Our target was mitochondrial monothiol glutaredoxin-5 from Saccharomyces cerevisiae.

Target sequence: LSTEIRKAIEDAIESAPVVLFMKGTPEFPKCGFSRATIGLLGNQGVDPAKFAAYNVLEDPELREGIKEFSEWPTIPQLYVNKEFIGGCDVITSMARSGELADLLEEAQALVPEEEEETKDR

Starting antibody Fv, numbered sequentially along its heavy (H:) and light (L:) chains: VH: QVQLVQSGAEVKKPGASVKVSCKASGYDIAQYEMNWMRQAPGQGLEWMGWINLVLDDTKYADKFQGRVTFTLDTSISTAYMELSRLRSDDTAVYYCARGRPRRRSGLDYWGQGTLVTVSS VL: DVVMTQSPLSLPVTLGQPASISCRSSQSLVNKFGVTKLHWYLQKPGQSPQLLIYKVSNRASGVPDRFSGSGSGTDFTLKISRVEAEDVGVYYCMQSLQDPYTFGQGTKLEIK

Structure prediction before any mutation:
């Protein structure tokens, strides 16, 4: 893992409380796993001001570098407060258990529930 | 405002099935977990399970596995609970209730309940 | 299954006085992120349950501030600082840490 790629990954992970490395963009995801992951984060109410996504398809060195950096072989990859959380299957399991919301709330990365309840009413 | 309105009371014979409806208004039923509970006369509350379209998943309490089915019809904002092979000890008031926006954080709105009486 | 045990099961209270209800779980309700999945409901006579408190101490929308919740791990308390006539009913604690969700037996609050 080159010094340049490691620094780029570290800068990306520090750019927001919640960082997703994905195939495509949140608006146009390019694989089913990336689409599912961004959908779950959106459903949890992740605050856009607290979130950054990085499209690995436009950067092959980043794509392979992030797998080496995290020691995780697949995309997408989620980081919260600089800590690697997991890929799509881990994030889905956490959503089912309610732990994804709890993690994101602890990181102060969710839109306040009062605003969501008002919007729903 | 969020509201859950359930179908009316039903009287059934043992061995029959019942399908209770729960019509939601004031929110998008596809975006929230729907839970089902029951309460036998003079007894406490018992959780039957949930359905969650966001997770594309449904869970039933073990005691009801094989007899209960939850479905949603998002076009009419209605949840359904169907319980088959009814027994006299299935006599209870059945409730639907919405899970709070973040999962496993409580049941914030409840339907008014549907009495199902099973008698021979 | 997580067993939820309430005490007392019957609670007669003089109007205007405080009331306290205990709930204990057979195992910790705290997840790995420090969040506790314990909630309180009130079922007024002839009504469906309504959420009072979620995640130990957060009041649901529209719930008066005379209701408060506290506790940790396996031992939880619901307090009413001054009981009013509208508080009559059966109070339930519930855990949602794991399936199946389980309720306490209920505490029936009555005015003396």
């Amino acid at each position: 893992l080159s010094t340049e790629i490691r620094k780029a990954i570290e800068d990306a992970i520090e750019s927001a409380p919640v960082v997703l490395f994905m195939k495509g963009t949140p608006e146009f995801p390019k694989c089913g796993f990336s689409r599912a992951t961004i959908g779950l984060l959106g459903n949890q109410g992740v605050d856009p001001a607290k979130f950054a996504a990085y499209n690995v398809l436009e950067d092959p060195e980043l794509r392979e570098g992030i797998k080496e950096f995290s020691e995780w072989p697949t995309i997408p990859q989620l980081y919260v407060n600089k800590e690697f959380i997991g890929g799509c299957d881990v994030i889905t399991s956490m959503a089912r258990s309610g732990e994804l919301a709890d993690l994101l709330e602890e990181a102060q990365a969710l839109v306040p529930e009062e605003e969501e309840e008002t919007k729903d009413r | 405002q969020v509201q859950l309105v359930q179908s009316g009371a039903e009287v059934k014979k043992p061995g029959a099935s019942v399908k209770v409806s729960c019509k939601a208004s004031g929110y998008d039923i596809a975006q929230y977990e729907m839970n089902w509970m029951r309460q036998a006369p003079g007894q406490g509350l018992e959780w039957m399970g949930w359905i969650n379209l966001v997770l594309d998943d449904t869970k039933y309490a073990d005691k009801f596995q094989g007899r209960v089915t939850f479905t949603l019809d998002t076009s009419i904002s209605t949840a359904y609970m169907e319980l088959s092979r009814l027994r006299s000890d299935d006599t209870a008031v059945y409730y639907c209730a919405r899970g709070r926006p973040r999962r496993r954080s409580g049941l914030d709105y409840w339907g008014q309940g549907t009495l199902v009486t099973v008698s021979s | 299954d997580v067993v939820m045990t309430q005490s007392p099961l019957s609670l007669p209270v003089t109007l205007g006085q405080p009331a306290s209800i205990s709930c204990r779980s057979s195992q910790s309700l705290v997840n790995k992120f420090g969040v506790t999945k314990l909630h309180w409901y009130l079922q007024k006579p002839g009504q469906s349950p309504q959420l009072l408190i979620y995640k130990v101490s957060n009041r649901a929308s529209g719930v008066p501030d005379r209701f408060s919740g506290s506790g940790s791990g396996t031992d939880f308390t619901l307090k009413i600082s001054r009981v009013e006539a509208e508080d009559v009913g059966v109070y339930y604690c519930m855990q949602s840490l794991q399936d199946p969700y389980t309720f306490g037996q209920g505490t029936k609050l009555e005015i003396k």

Every structure and every shift in binding described here was predicted, not measured.

We began with H:p.Pro101Lys and L:p.Lys37Tyr, which far outperformed the starting antibody in silico and gave us our working design. In CDR-H3, H:Pro101 had only grazed the target's Glu116 (target residues carry no prefix). The lysine rested against Asn43 and formed salt bridges with Glu116 and Asp120, while L:Tyr37 replaced a salt bridge to Asp102 with a hydrogen bond. A long cationic side chain plausibly suited this acidic stretch, although other salt bridges also rearranged and neither change was tested alone.

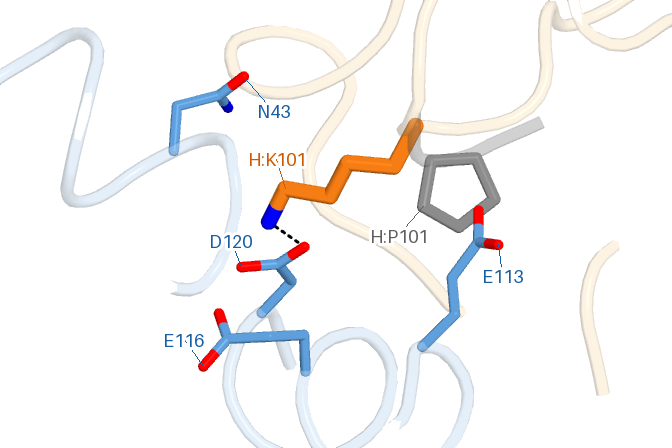
Here is H:p.Pro101Lys beside Asn43, Glu113, Glu116 and Asp120, with the old side chain gray, the new one orange and target residues blue. Here and below, any dashes link polar atoms that lie close in one sampled model; the discussion ignores those that don't recur across predictions.

Next came L:p.Lys32Ser with L:p.Phe33Tyr, both in CDR-L1. The modelled interaction stayed about the same, so neither was kept. Serine hydrogen-bonded to Glu99, where lysine had simply leaned, and tyrosine lay against Met94, Glu99, Asp102 and Leu103 just as phenylalanine had. The added hydroxyl seemed to be tolerated without finding a job.

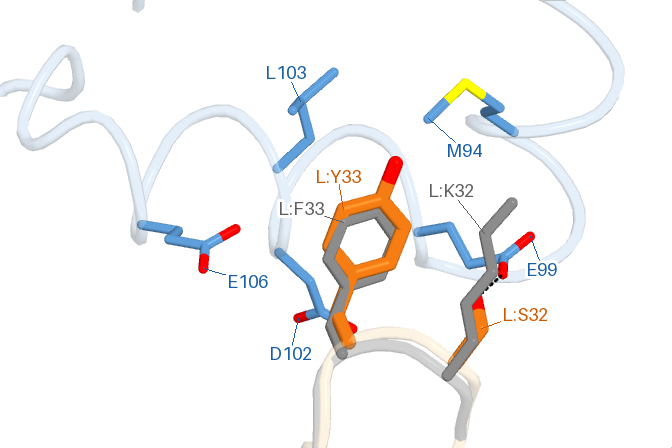
L:p.Lys32Ser and L:p.Phe33Tyr appear with Met94, Glu99, Asp102 and Leu103.

Pairing H:p.Thr58Glu with L:p.Phe33Tyr left predicted affinity essentially level, and the working design stood. Neither threonine nor glutamate at H:58, in CDR-H2, made lasting contact with the target, and the ring at L:33 kept its usual neighbours.

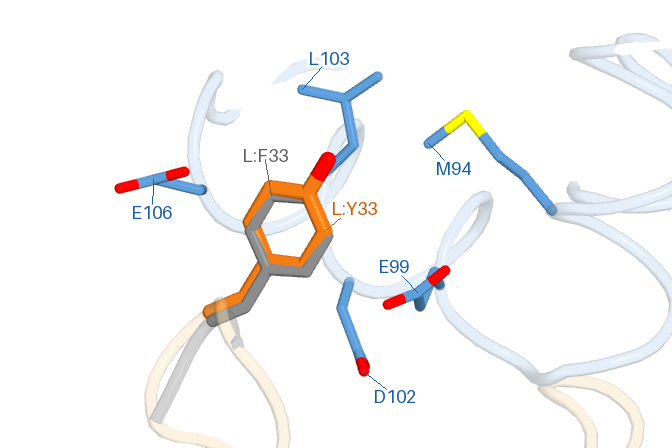
L:p.Phe33Tyr is shown among Met94, Glu99, Asp102 and Leu103.

Then we had H:p.Val54Thr and H:p.Asp57Arg, a CDR-H2 pair that was expected to reduce affinity sharply and was dropped. The valine had sat against Asn43, and the aspartate had formed a salt bridge with Arg96. The new complex could not be placed reliably, so we could only infer a cause: an arginine facing Arg96 would turn attraction into repulsion, though the more polar threonine may also have mattered.

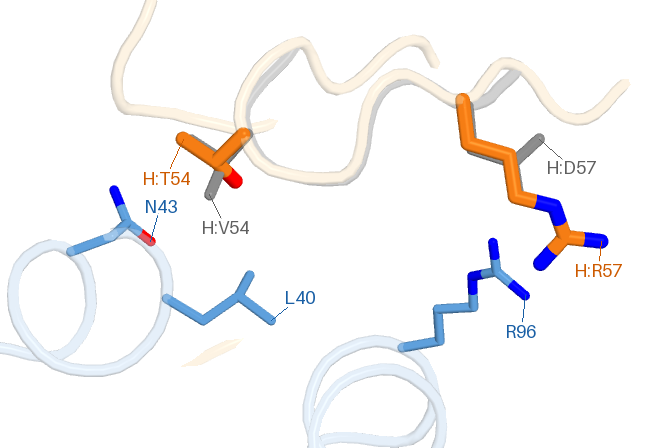
H:p.Val54Thr and H:p.Asp57Arg are drawn with Leu40, Asn43 and Arg96.

With H:p.Lys101Pro and L:p.Tyr37Arg, the modelled interaction got weaker, and both were set aside. L:Arg37 made a salt bridge to Asp102 and a hydrogen bond to the Gly98 backbone, but L:Lys55 lost its own bridge to Asp102. Proline touched Glu116 without replacing the lysine's charge pairs with Glu116 and Asp120. Those losses may have outweighed the gains.

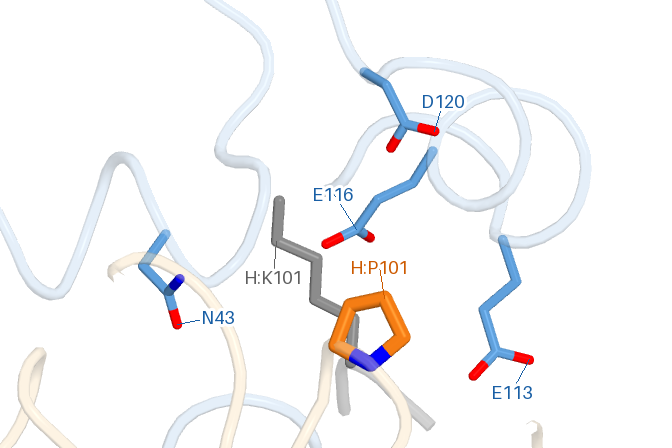
This view shows H:p.Lys101Pro near Asn43, Glu116 and Asp120.

The design carrying H:p.Val54Leu and L:p.Lys32Arg slightly outperformed the working design in silico and took its place. Leucine kept the contact with Asn43, while arginine still lay along Glu99 and now formed a salt bridge with it. That bridge offered a reasonable explanation for a small gain, but the leucine's share could not be separated out.

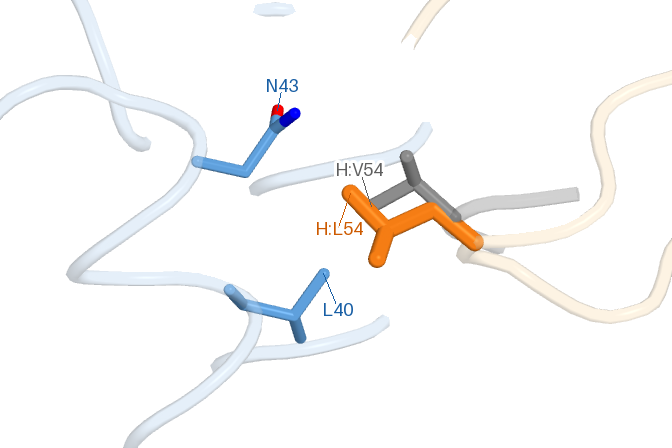
H:p.Val54Leu is seen next to Leu40 and Asn43.

What about H:p.Arg98His with L:p.Lys55His? This design underperformed by a wide margin in silico and was discarded. H:Arg98 had paired with Glu117, and L:Lys55, in CDR-L2, with Asp102, whereas neither histidine held a steady contact. Histidine is shorter and mostly neutral, so it probably lacked both reach and charge. Elsewhere, hydrogen bonds to Asn43 and Asp120 and the salt bridge to Arg96 disappeared too.

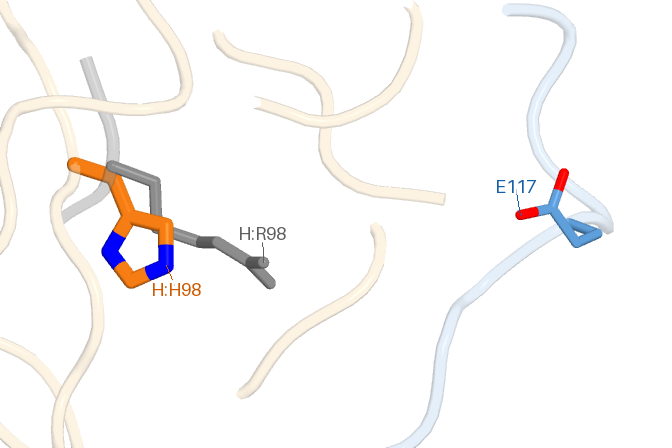
H:p.Arg98His is shown with Glu117.

We turned to L:p.Arg32Lys and L:p.Val35Arg, which probably weakened the modelled interaction and were not retained. Lysine gave up the salt bridge to Glu99. L:Arg35 stayed against Asp102 and gained a bridge to Glu105, but H:Arg102 lost its bridge to that same glutamate. The new charge may merely have taken over a partner that was already engaged.

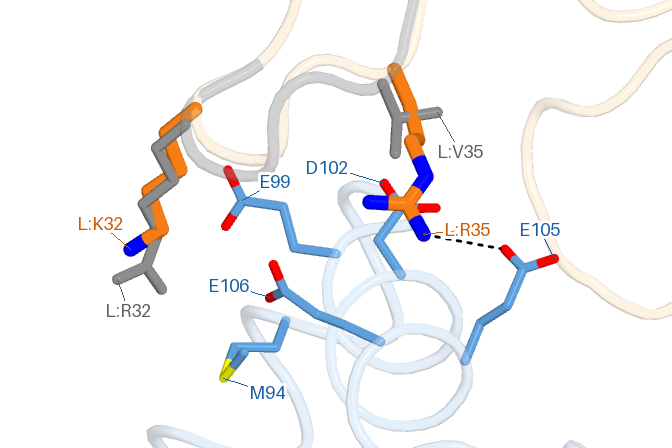
L:p.Arg32Lys and L:p.Val35Arg appear alongside Glu99, Asp102 and Glu105.

Combining H:p.Leu54Phe with L:p.Phe33Tyr made no appreciable difference in silico, so the working design remained. Phenylalanine met Asn43 as leucine had, and tyrosine preserved the contacts at L:33. Other contacts came and went, and the extra bulk at H:54 brought no evident benefit.

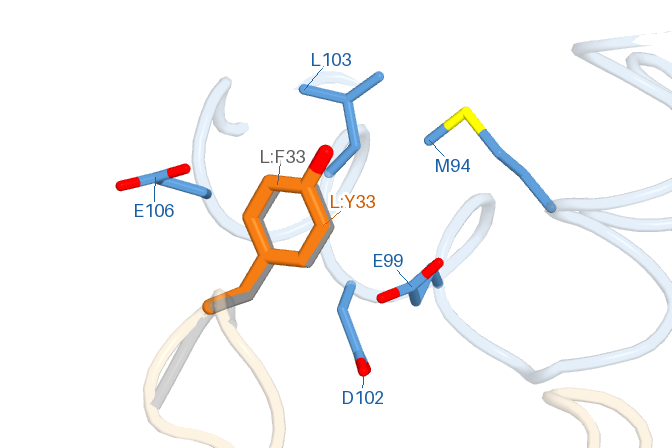
Here L:p.Phe33Tyr is drawn with Met94, Glu99, Asp102 and Leu103.

Another design brought H:p.Arg104Phe together with L:p.Lys55Val. It was expected to reduce affinity greatly and went no further. H:Arg104 had hydrogen-bonded to the Arg96 backbone and rested on Ser97, while L:Lys55 had paired with Asp102. No trustworthy binding geometry emerged, but neither hydrophobic side chain could supply those polar interactions, which may explain the drop.

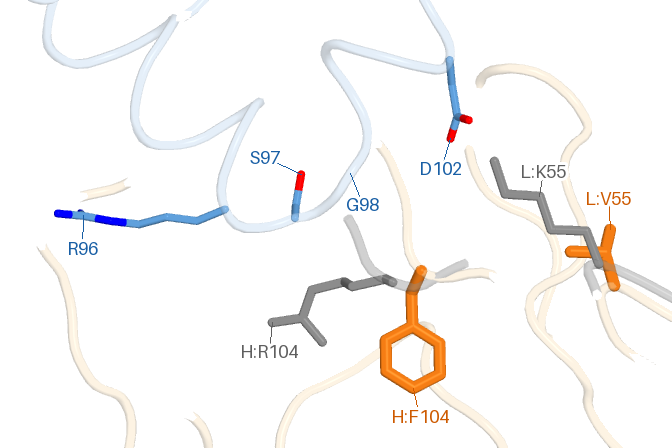
H:p.Arg104Phe and L:p.Lys55Val are shown with Arg96, Ser97, Gly98 and Asp102.

After H:p.Lys101Pro and L:p.Arg32Lys, the modelled interaction got far weaker, and we stayed with the working design. The outgoing residues had made salt bridges to Glu116, Asp120 and Glu99, and the new complex had no dependable arrangement. Losing those bridges likely hurt. Still, both incoming residues had been present in the starting antibody, so the contacts did not fully explain so severe a result.

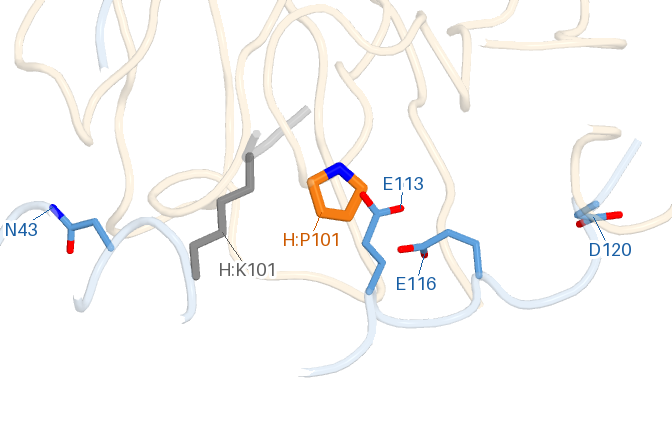
H:p.Lys101Pro appears with Asn43, Glu113, Glu116 and Asp120.

The pair H:p.Arg100Asn and L:p.Arg32Tyr underperformed heavily in silico and was rejected. The two arginines had formed salt bridges with Glu113 and Glu99, respectively, and both replacements were neutral. The model was too uncertain to show new contacts, so reduced attraction to the acidic surface remained an inference.

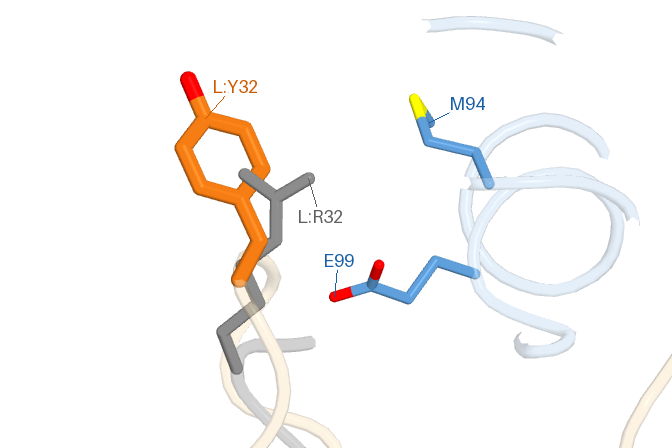
L:p.Arg32Tyr is pictured beside Met94 and Glu99.

Then came H:p.Lys101Asn with L:p.Arg32His, which made the modelled interaction much weaker and were left behind. Asparagine hydrogen-bonded with Asn43, Gln44 and Glu116, partly through backbone atoms, and histidine hydrogen-bonded to Glu99. So both positions still touched the target, but their salt bridges were gone, as was the one from H:Arg102 to Glu105. Neutral hydrogen bonds apparently could not make up for the charge pairs.

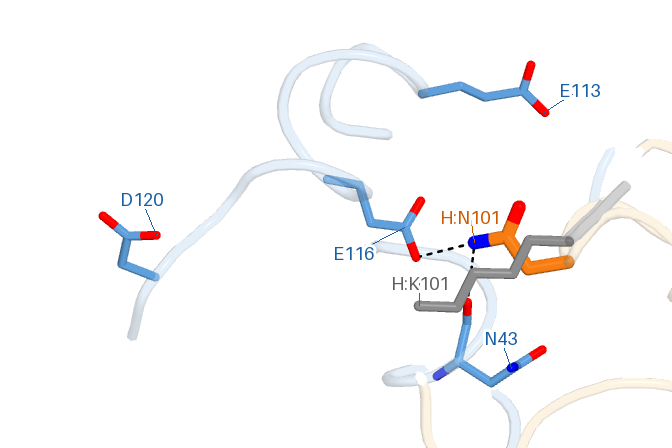
This close-up shows H:p.Lys101Asn with Asn43, Glu116 and Asp120.

The combination of H:p.Arg103Met and L:p.Phe33Tyr was expected to enhance affinity, and it became the working design. H:Arg103 had lain against Arg96 and hydrogen-bonded to its backbone, whereas methionine settled against Gln44 and Ala95. A close approach between the like charges of H:Asp108 and Glu117 also vanished. Tyrosine kept the same neighbours and had appeared in three designs that changed little, which pointed toward methionine without isolating it. Perhaps a flexible, uncharged side chain fitted better beside the target's own arginine.

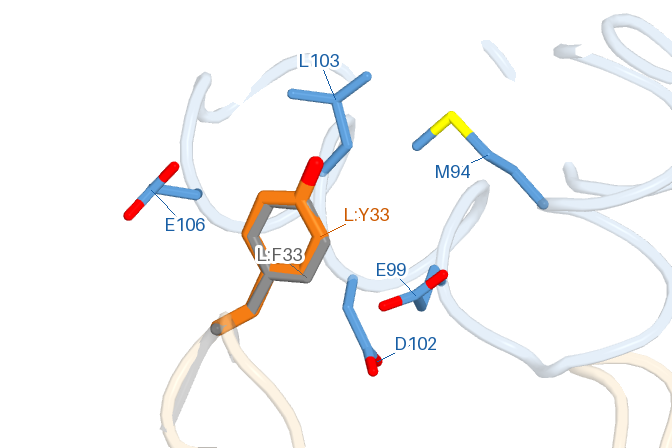
L:p.Phe33Tyr is displayed with Met94, Glu99, Asp102 and Leu103.

That design was the best overall, and it far outperformed the starting antibody in silico. It carried H:p.Val54Leu, H:p.Pro101Lys, H:p.Arg103Met, L:p.Lys32Arg, L:p.Phe33Tyr and L:p.Lys37Tyr, and its interface was predicted with confidence.

Its sequence was: VH: QVQLVQSGAEVKKPGASVKVSCKASGYDIAQYEMNWMRQAPGQGLEWMGWINLLLDDTKYADKFQGRVTFTLDTSISTAYMELSRLRSDDTAVYYCARGRKRMRSGLDYWGQGTLVTVSS VL: DVVMTQSPLSLPVTLGQPASISCRSSQSLVNRYGVTYLHWYLQKPGQSPQLLIYKVSNRASGVPDRFSGSGSGTDFTLKISRVEAEDVGVYYCMQSLQDPYTFGQGTKLEIK

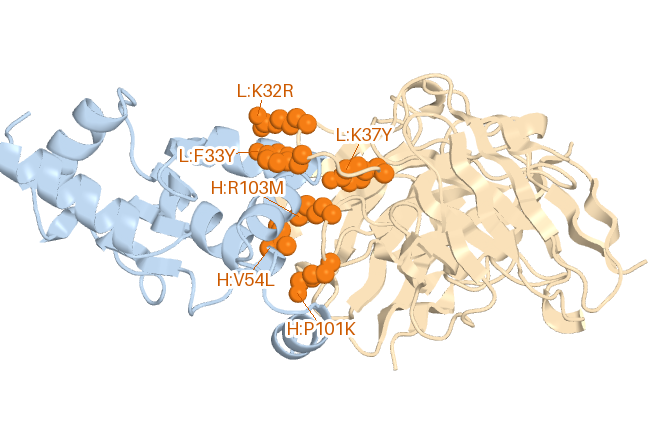
The whole final complex is shown with the target pale blue, the binder pale orange and the side chains that differ from the start as orange spheres.

So what did this target want? Bearing in mind that the changes always came in pairs, the predictions favored long, positive side chains facing its acidic residues. In CDR-H3, that meant H:Arg100 at Glu113, H:Lys101 near Glu116 and Asp120, and H:Arg102 at Glu105, with H:Arg98 retained. On the light chain, it meant L:Arg32 at Glu99 and L:Lys55 at Asp102, supported by hydrogen bonds from L:Asn31 and L:Tyr37.

Around Arg96, the preferred pattern was mixed: acidic H:Asp57 for its charge, H:Arg104 for its backbone and uncharged H:Met103 against neighbouring Ala95. Either phenylalanine or tyrosine served at L:33, and hydrophobic residues of several sizes were accommodated at H:54. The predictions argued against proline at H:101, against neutral replacements for the salt-bridging lysines and arginines, and against adding positive charge opposite Arg96 or, more tentatively, where an acidic residue already had a partner.